# Design review: a nanobody against L-fucose mutarotase

The target was L-fucose mutarotase from Eubacteriales, possibly a single domain of it, and the binder was a 118-residue nanobody (VHH).

Target sequence: MLKHVSKQFTPELLRLIMEMGHGEKILISDANYPWRSMGCEHVHVPVEHIEELLEDILYFFPVDQAEADPVLMMESSLESGAFERYQKLLSKEEPCVTLKTVGRFDFYDRASQAVGVVVTADTTKGGNILITKGVVRE

Starting nanobody: QVQLVETGGGLVQAGGSLRLSCATSGFLSRVIAAGWYRQAPGKERELVASIAYDDITDYADSVKGRFTISRDNAKNTISLEMNSLKPDDTAVYYCNIVSGRYGSTDNWGQGTQVTVSS

Residues are numbered sequentially along each chain, not by an antibody scheme. Every structure here, and every gain or loss in binding, is a computed estimate and not a measurement.

The site centred on a target helix bearing R104, F105, Y108 and D109, together with a nearby stretch around P34 and S37. In the starting model, binder residues from all three CDRs and the framework surrounded target F105. Binder I32 and Y53 lay against target P34 and Y108, while binder S104 hydrogen-bonded to target D109. Each candidate was built from, and compared with, the best design so far, called the reference.

## 1. A33V/Y53M

Applied to the starting nanobody, A33V/Y53M was predicted to be severely detrimental to binding. Binder A33, in CDR1, had rested against target F105 and Y108. Binder Y53, in CDR2, had contacted target P34 and Y108 and hydrogen-bonded to the backbone of N32.

The candidate could not be placed reliably on the target. Valine may have crowded the aromatic pair, or methionine may have been a poor substitute for a ring and hydroxyl. Neither mutation was kept.

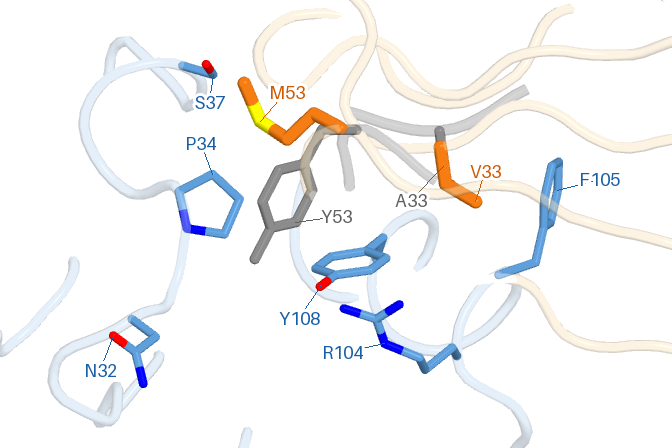
Y53M and A33V near target N32, P34, F105 and Y108, with old side chains in gray, new ones in orange and target residues in blue. Only one of the repeated predictions is pictured each time, with dashes for its possible hydrogen bonds; the text follows the consensus of the predictions, so the two can differ.

## 2. V98A/G100S

V98A/G100S, both in CDR3, rendered the binder stickier toward the target in the prediction. Binder V98 had touched target F105, Y108 and D109, whereas the smaller alanine touched only F105. Binder G100 had merely grazed target S37, M38 and S112, but serine sat against P34 and hydrogen-bonded to its backbone.

The wider interface shifted too. Binder S50 gained hydrogen bonds to target R104, and binder I32 exchanged target S37 for Y33. Binder Y37 lost target F105, and binder Y53 gave up its bond to the target N32 backbone. Less bulk and a new polar anchor may have let the nanobody settle differently, though the two effects could not be separated. This candidate became the reference.

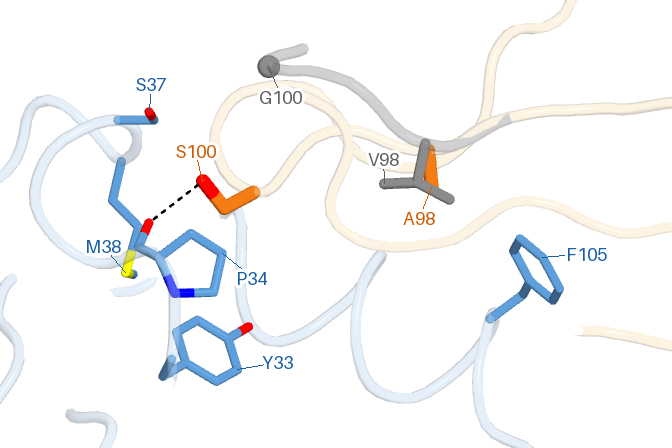
G100S and V98A near target P34, S37, M38 and F105, with the old binder laid onto the new pose.

## 3. Y53M/S100T

The binder carrying Y53M/S100T was predicted to underperform the reference by a wide margin. In the reference, binder Y53 hydrogen-bonded to target D30 and N128 and nestled against D30, N32, Y33, P34 and Y108. Binder S100 held the target P34 backbone.

No dependable complex emerged. Methionine lacks tyrosine's flat ring and hydroxyl, while threonine adds a methyl group where serine may already have fitted closely. Either could have been responsible, and both were dropped.

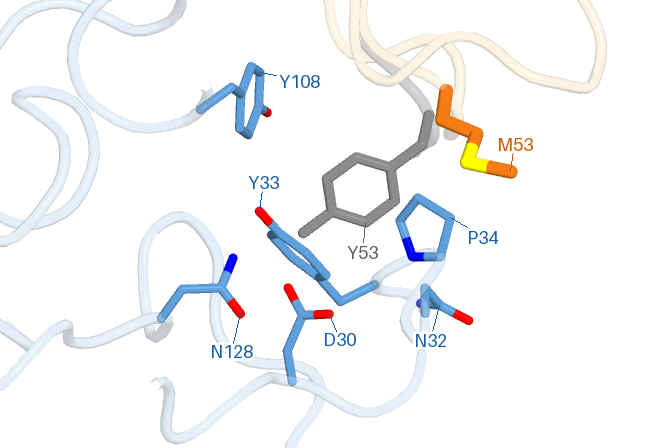
Y53M near target D30, Y33, P34, Y108 and N128, with the variant laid onto the reference pose.

## 4. S50T/Y53S

The S50T/Y53S candidate's affinity was estimated to be far lower than that of the reference. Binder S50, in CDR2, had hydrogen-bonded to target R104 and touched F105, and binder Y53 had reached target D30 and N128.

The binding mode became uncertain. Both replacements retained a hydroxyl, but serine at 53 was probably too short to reach tyrosine's partners, and a branched threonine at 50 may have fitted poorly beside target F105. The reference was unchanged.

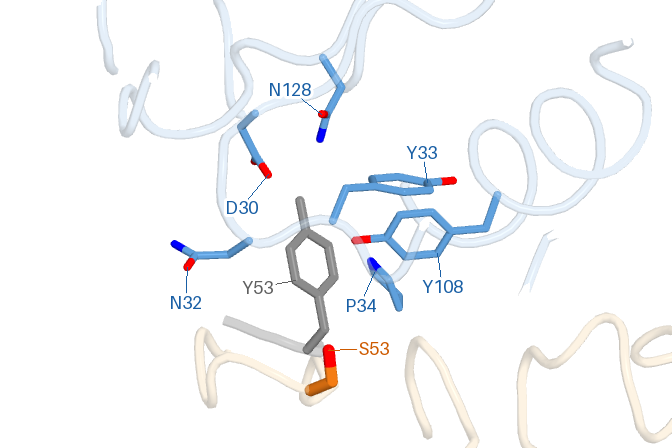
Y53S near target D30, Y33, P34, Y108 and N128, with the variant laid onto the reference pose.

## 5. G35L

G35L, in CDR1, was predicted to be highly detrimental to binding. Glycine had only brushed target F105, and leucine made fuller contact with it. Binder R30 also gained a backbone hydrogen bond to target S37.

However, binder A98 lost target F105, and binder S50 lost its backbone hydrogen bond to target R104. The space above the glycine may have been room that the target's ring needed, so that filling it displaced other contacts. G35 was retained.

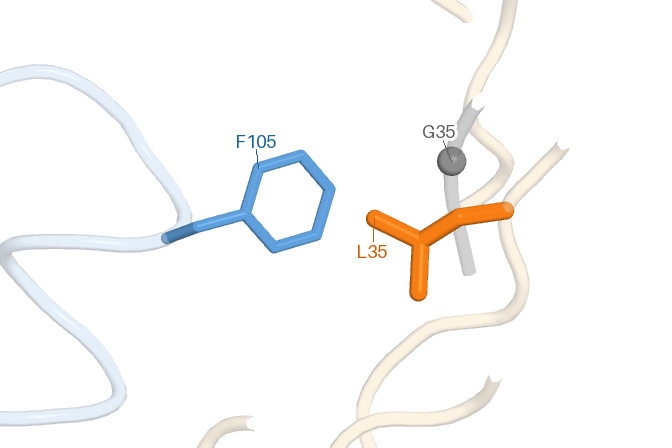
G35L beside target F105.

## 6. A52K/R101N

In the model, A52K/R101N made the binder much less sticky toward the target. Binder A52, in CDR2, had lain against target R104, and binder R101, in CDR3, against target M38.

The candidate had no trustworthy position on the target. Lysine would put a long, positive side chain next to an arginine, and asparagine would offer less reach toward M38. Both explanations were plausible, and the pair was discarded.

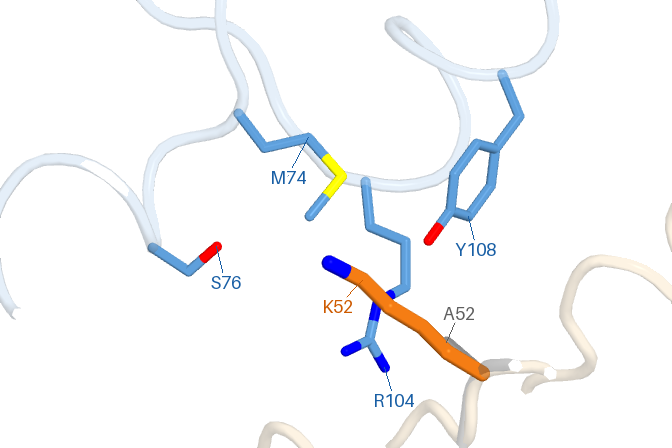
A52K near target M74, S76, R104 and Y108, with the variant laid onto the reference pose.

## 7. Y102K

With Y102K, in CDR3, the binder was expected to fall far short of the reference. Tyrosine had made only glancing contact with target S112, whereas lysine lay against both S112 and Q113.

Elsewhere, binder S100 lost its packing against target P34, binder R101 lost target M38, and binder S50 lost its backbone bond to target R104. The tyrosine may have supported the shape of CDR3 despite contributing little direct contact. It stayed in place.

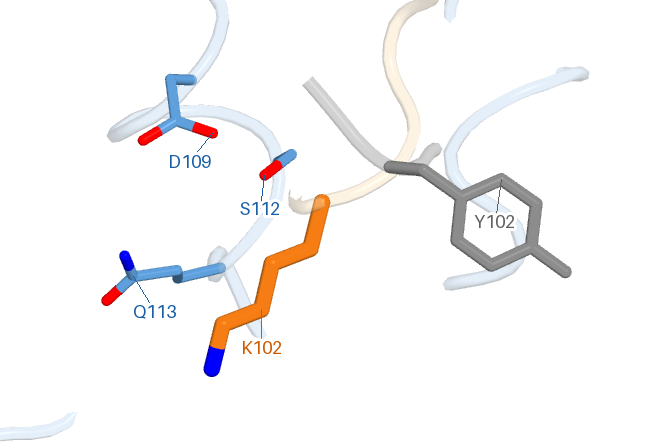
Y102K near target D109, S112 and Q113.

## 8. I56P

The affinity of the I56P candidate was estimated to be lower than that of the reference. Binder I56, in CDR2, had made a backbone hydrogen bond to target R104 and leaned on target K125.

Proline preserved the hydrogen bond but lost K125. Its compact ring probably could not reach the lysine's hydrocarbon stem, and it may also have constrained the backbone. Isoleucine was kept.

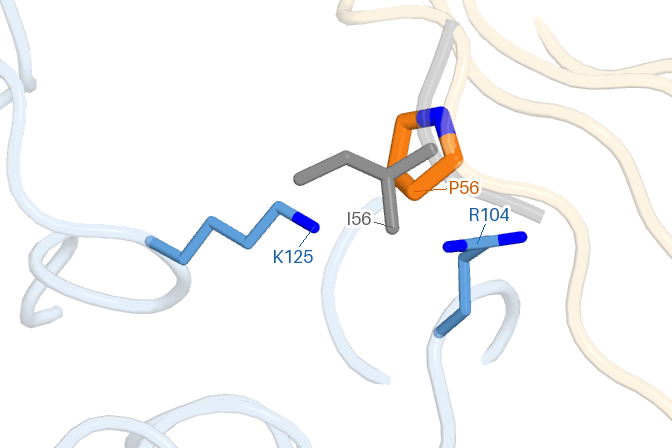
I56P near target R104 and K125.

## 9. A33T/Y53L

Applied to the reference, A33T/Y53L was predicted to harm binding greatly. Binder A33 had fitted against target F105 and Y108, and binder Y53 had linked Y108 to the target loop around P34.

No reliable arrangement was found. Threonine, like the earlier valine, brought a branched side chain to a possibly tight spot, and leucine could not make tyrosine's side-chain hydrogen bonds. With Y53 changed both times, position 33's own tolerance remained unknown. Neither mutation advanced.

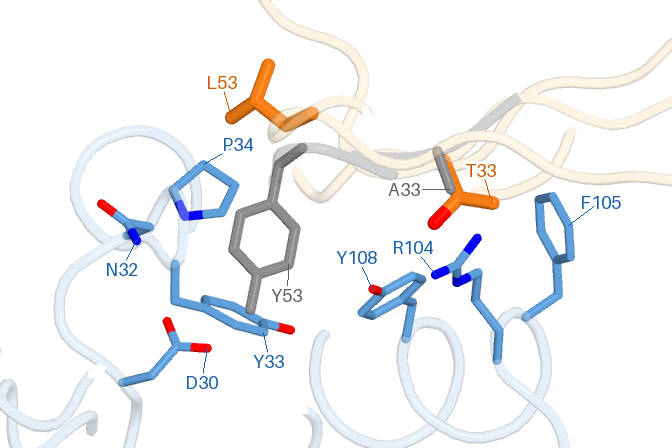
Y53L and A33T near target D30, P34, F105 and Y108, with the variant laid onto the reference pose.

## 10. A34G/Y53L

A34G/Y53L left the binder far less sticky, according to the prediction. Binder A34, in CDR1, had scarcely reached target F105, while binder Y53 had engaged target D30, N128 and their neighbours.

Again the complex could not be modelled with confidence. Removing the well-connected tyrosine seemed the likelier cause, although glycine could have loosened the binder's backbone. The reference stood.

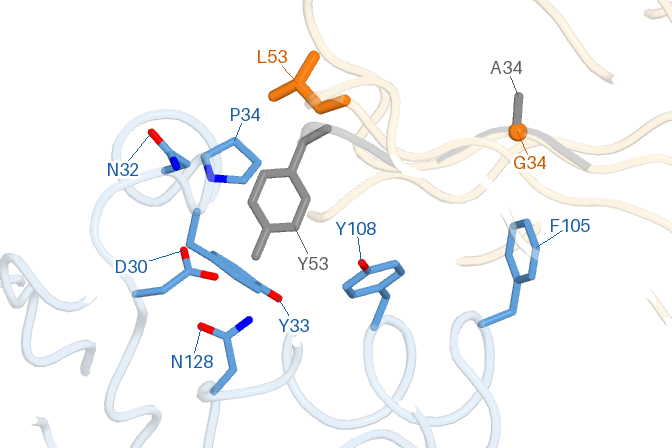
Y53L and A34G near target D30, P34, F105, Y108 and N128, with the variant laid onto the reference pose.

## 11. D58L

The binder carrying D58L, in CDR2, was predicted to outperform the reference. Aspartate had formed a salt bridge with target R104, and leucine packed against that residue instead. Binder A52 also gained contact with target Y108.

Arginine offers a hydrocarbon stem and a flat face as well as a charge. Covering that surface may have been worth more than a salt bridge, whose partners must shed water to pair up. This candidate became the reference, carrying V98A/G100S with it.

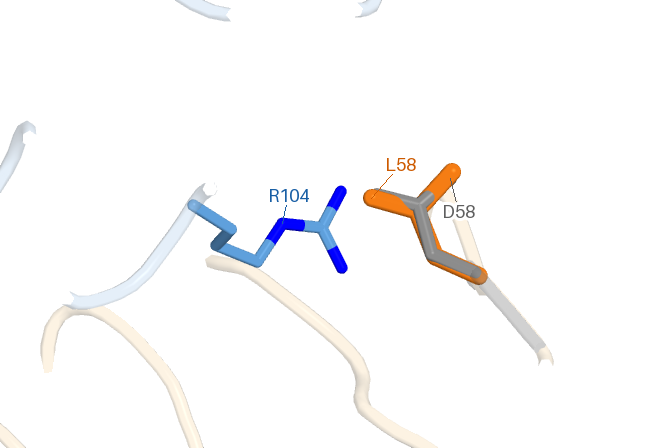
D58L beside target R104.

## 12. I32L

Estimated affinity for the I32L candidate was below that of the reference. Both side chains at this CDR1 position touched target Y33, P34 and Y108. Binder S100 gained packing against target M38 and a hydrogen bond to its backbone, while binder A52 lost target Y108.

These contacts did not clearly explain the decline. Isoleucine's branching may simply have suited the surface better, and it was retained.

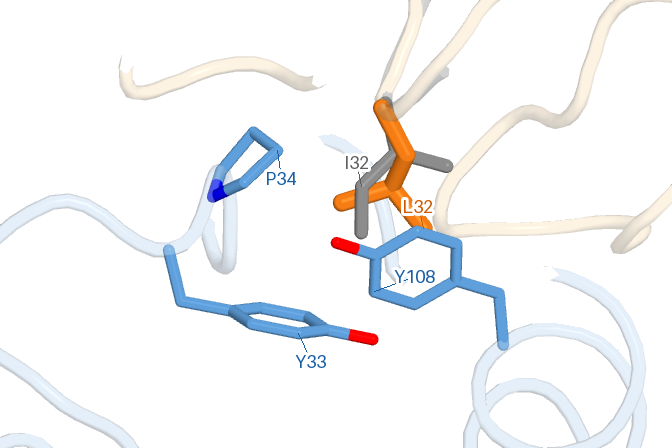
I32L near target Y33, P34 and Y108.

## 13. A98I

A98I, in CDR3, was predicted to be strongly detrimental to binding. Alanine had touched only target F105, whereas isoleucine also reached Y108 and D109, as the original valine had. Meanwhile, binder L47 in the framework lost target F105, and binder S100 lost its packing against target P34.

A larger side chain here probably propped the binder away from other contacts. That reading agreed with the predicted gain from V98A/G100S, and alanine stayed.

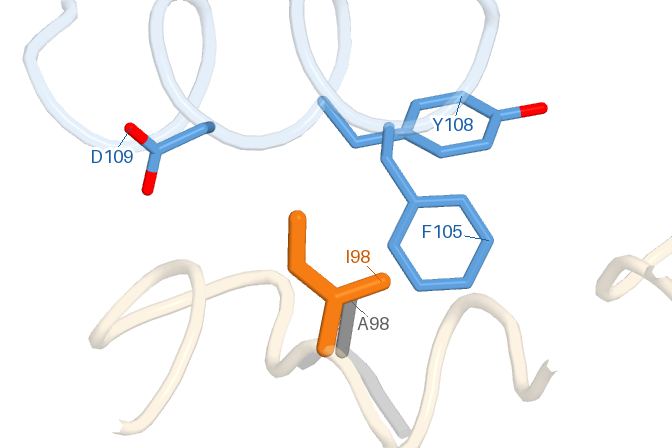
A98I near target F105, Y108 and D109.

## 14. L58Y

L58Y was computed to make the binder much less sticky toward the target. Leucine had sat against target R104, but tyrosine hardly touched it. Binder S50 lost its backbone bond to R104, and binder A52 lost target Y108.

Aromatic rings often stack well on arginine, but this one was apparently too large or wrongly angled. Leucine remained the most favored of the residues tried here and was kept.

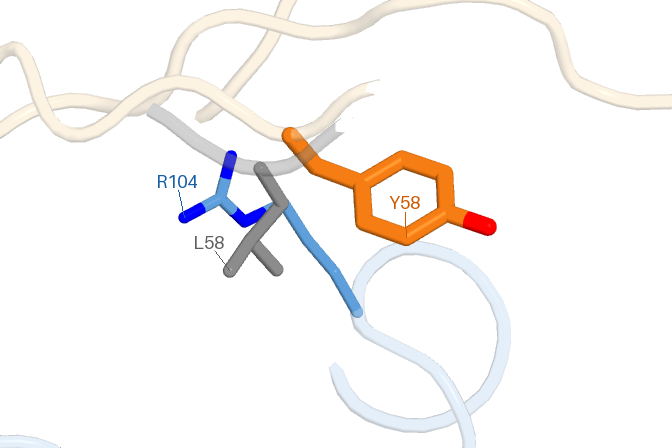
L58Y beside target R104.

## 15. A52S/R101E

The binder carrying A52S/R101E was predicted to underperform the reference substantially. At binder position 52, serine kept alanine's contact with target R104 but lost Y108. At binder position 101, glutamate touched target S37 in place of the M38 that arginine had reached.

Added polarity at 52, or a shorter and oppositely charged side chain at 101, may have weakened the packing. These positions were only ever changed together, so neither could be singled out. The pair was not adopted.

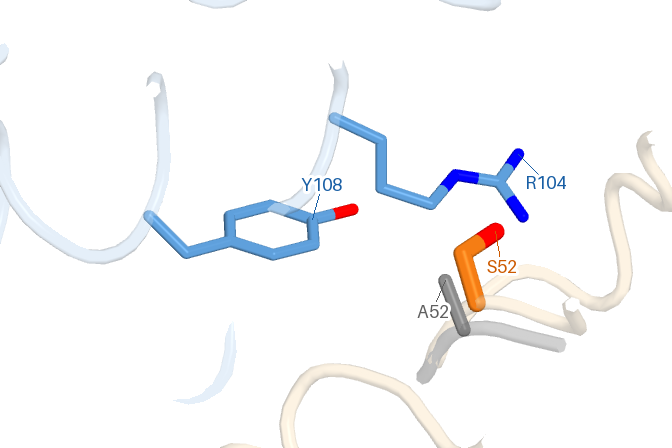
A52S near target R104 and Y108.

## The final design

The best design overall was candidate 11, which carried D58L/V98A/G100S. It was predicted to bind better than the starting nanobody, and its interface was modelled with confidence.

Final sequence: QVQLVETGGGLVQAGGSLRLSCATSGFLSRVIAAGWYRQAPGKERELVASIAYDDITLYADSVKGRFTISRDNAKNTISLEMNSLKPDDTAVYYCNIASSRYGSTDNWGQGTQVTVSS

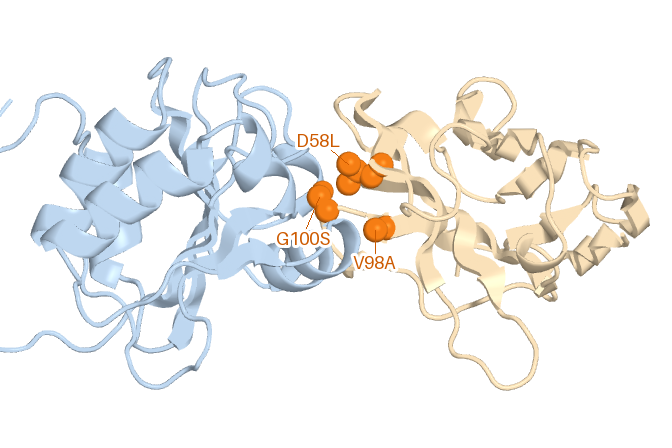
The whole final complex, with the target in pale blue, the binder in pale orange and the side chains that differ from the start as orange spheres.

## What this target wants from a binder

Around target F105, the predictions favored small binder residues: G35 and A98, alongside A33 and S50, with L47 at the edge. At target R104, they favored hydrogen bonds from binder S50 and the I56 backbone, plus nonpolar packing from A52 and L58. Binder I56 also supplied the reach to touch target K125.

On the target loop around P34, the favored design used binder I32 for packing, S100 to bond to the target backbone, and Y53 to span the surface and hydrogen-bond to target D30 and N128. Every candidate lacking Y53 lost a reliable binding mode, although each carried a second mutation. In CDR3, binder R101 covered target M38, binder S104 bonded to target D109, and binder Y102 may have supported the loop.

The predictions argued against bulk at binder positions 35 and 98, tyrosine at 58, proline at 56, leucine at 32 and lysine at 102. Extra contact at a mutated position repeatedly came with losses elsewhere, so the models favored side chains that let the whole interface stay seated.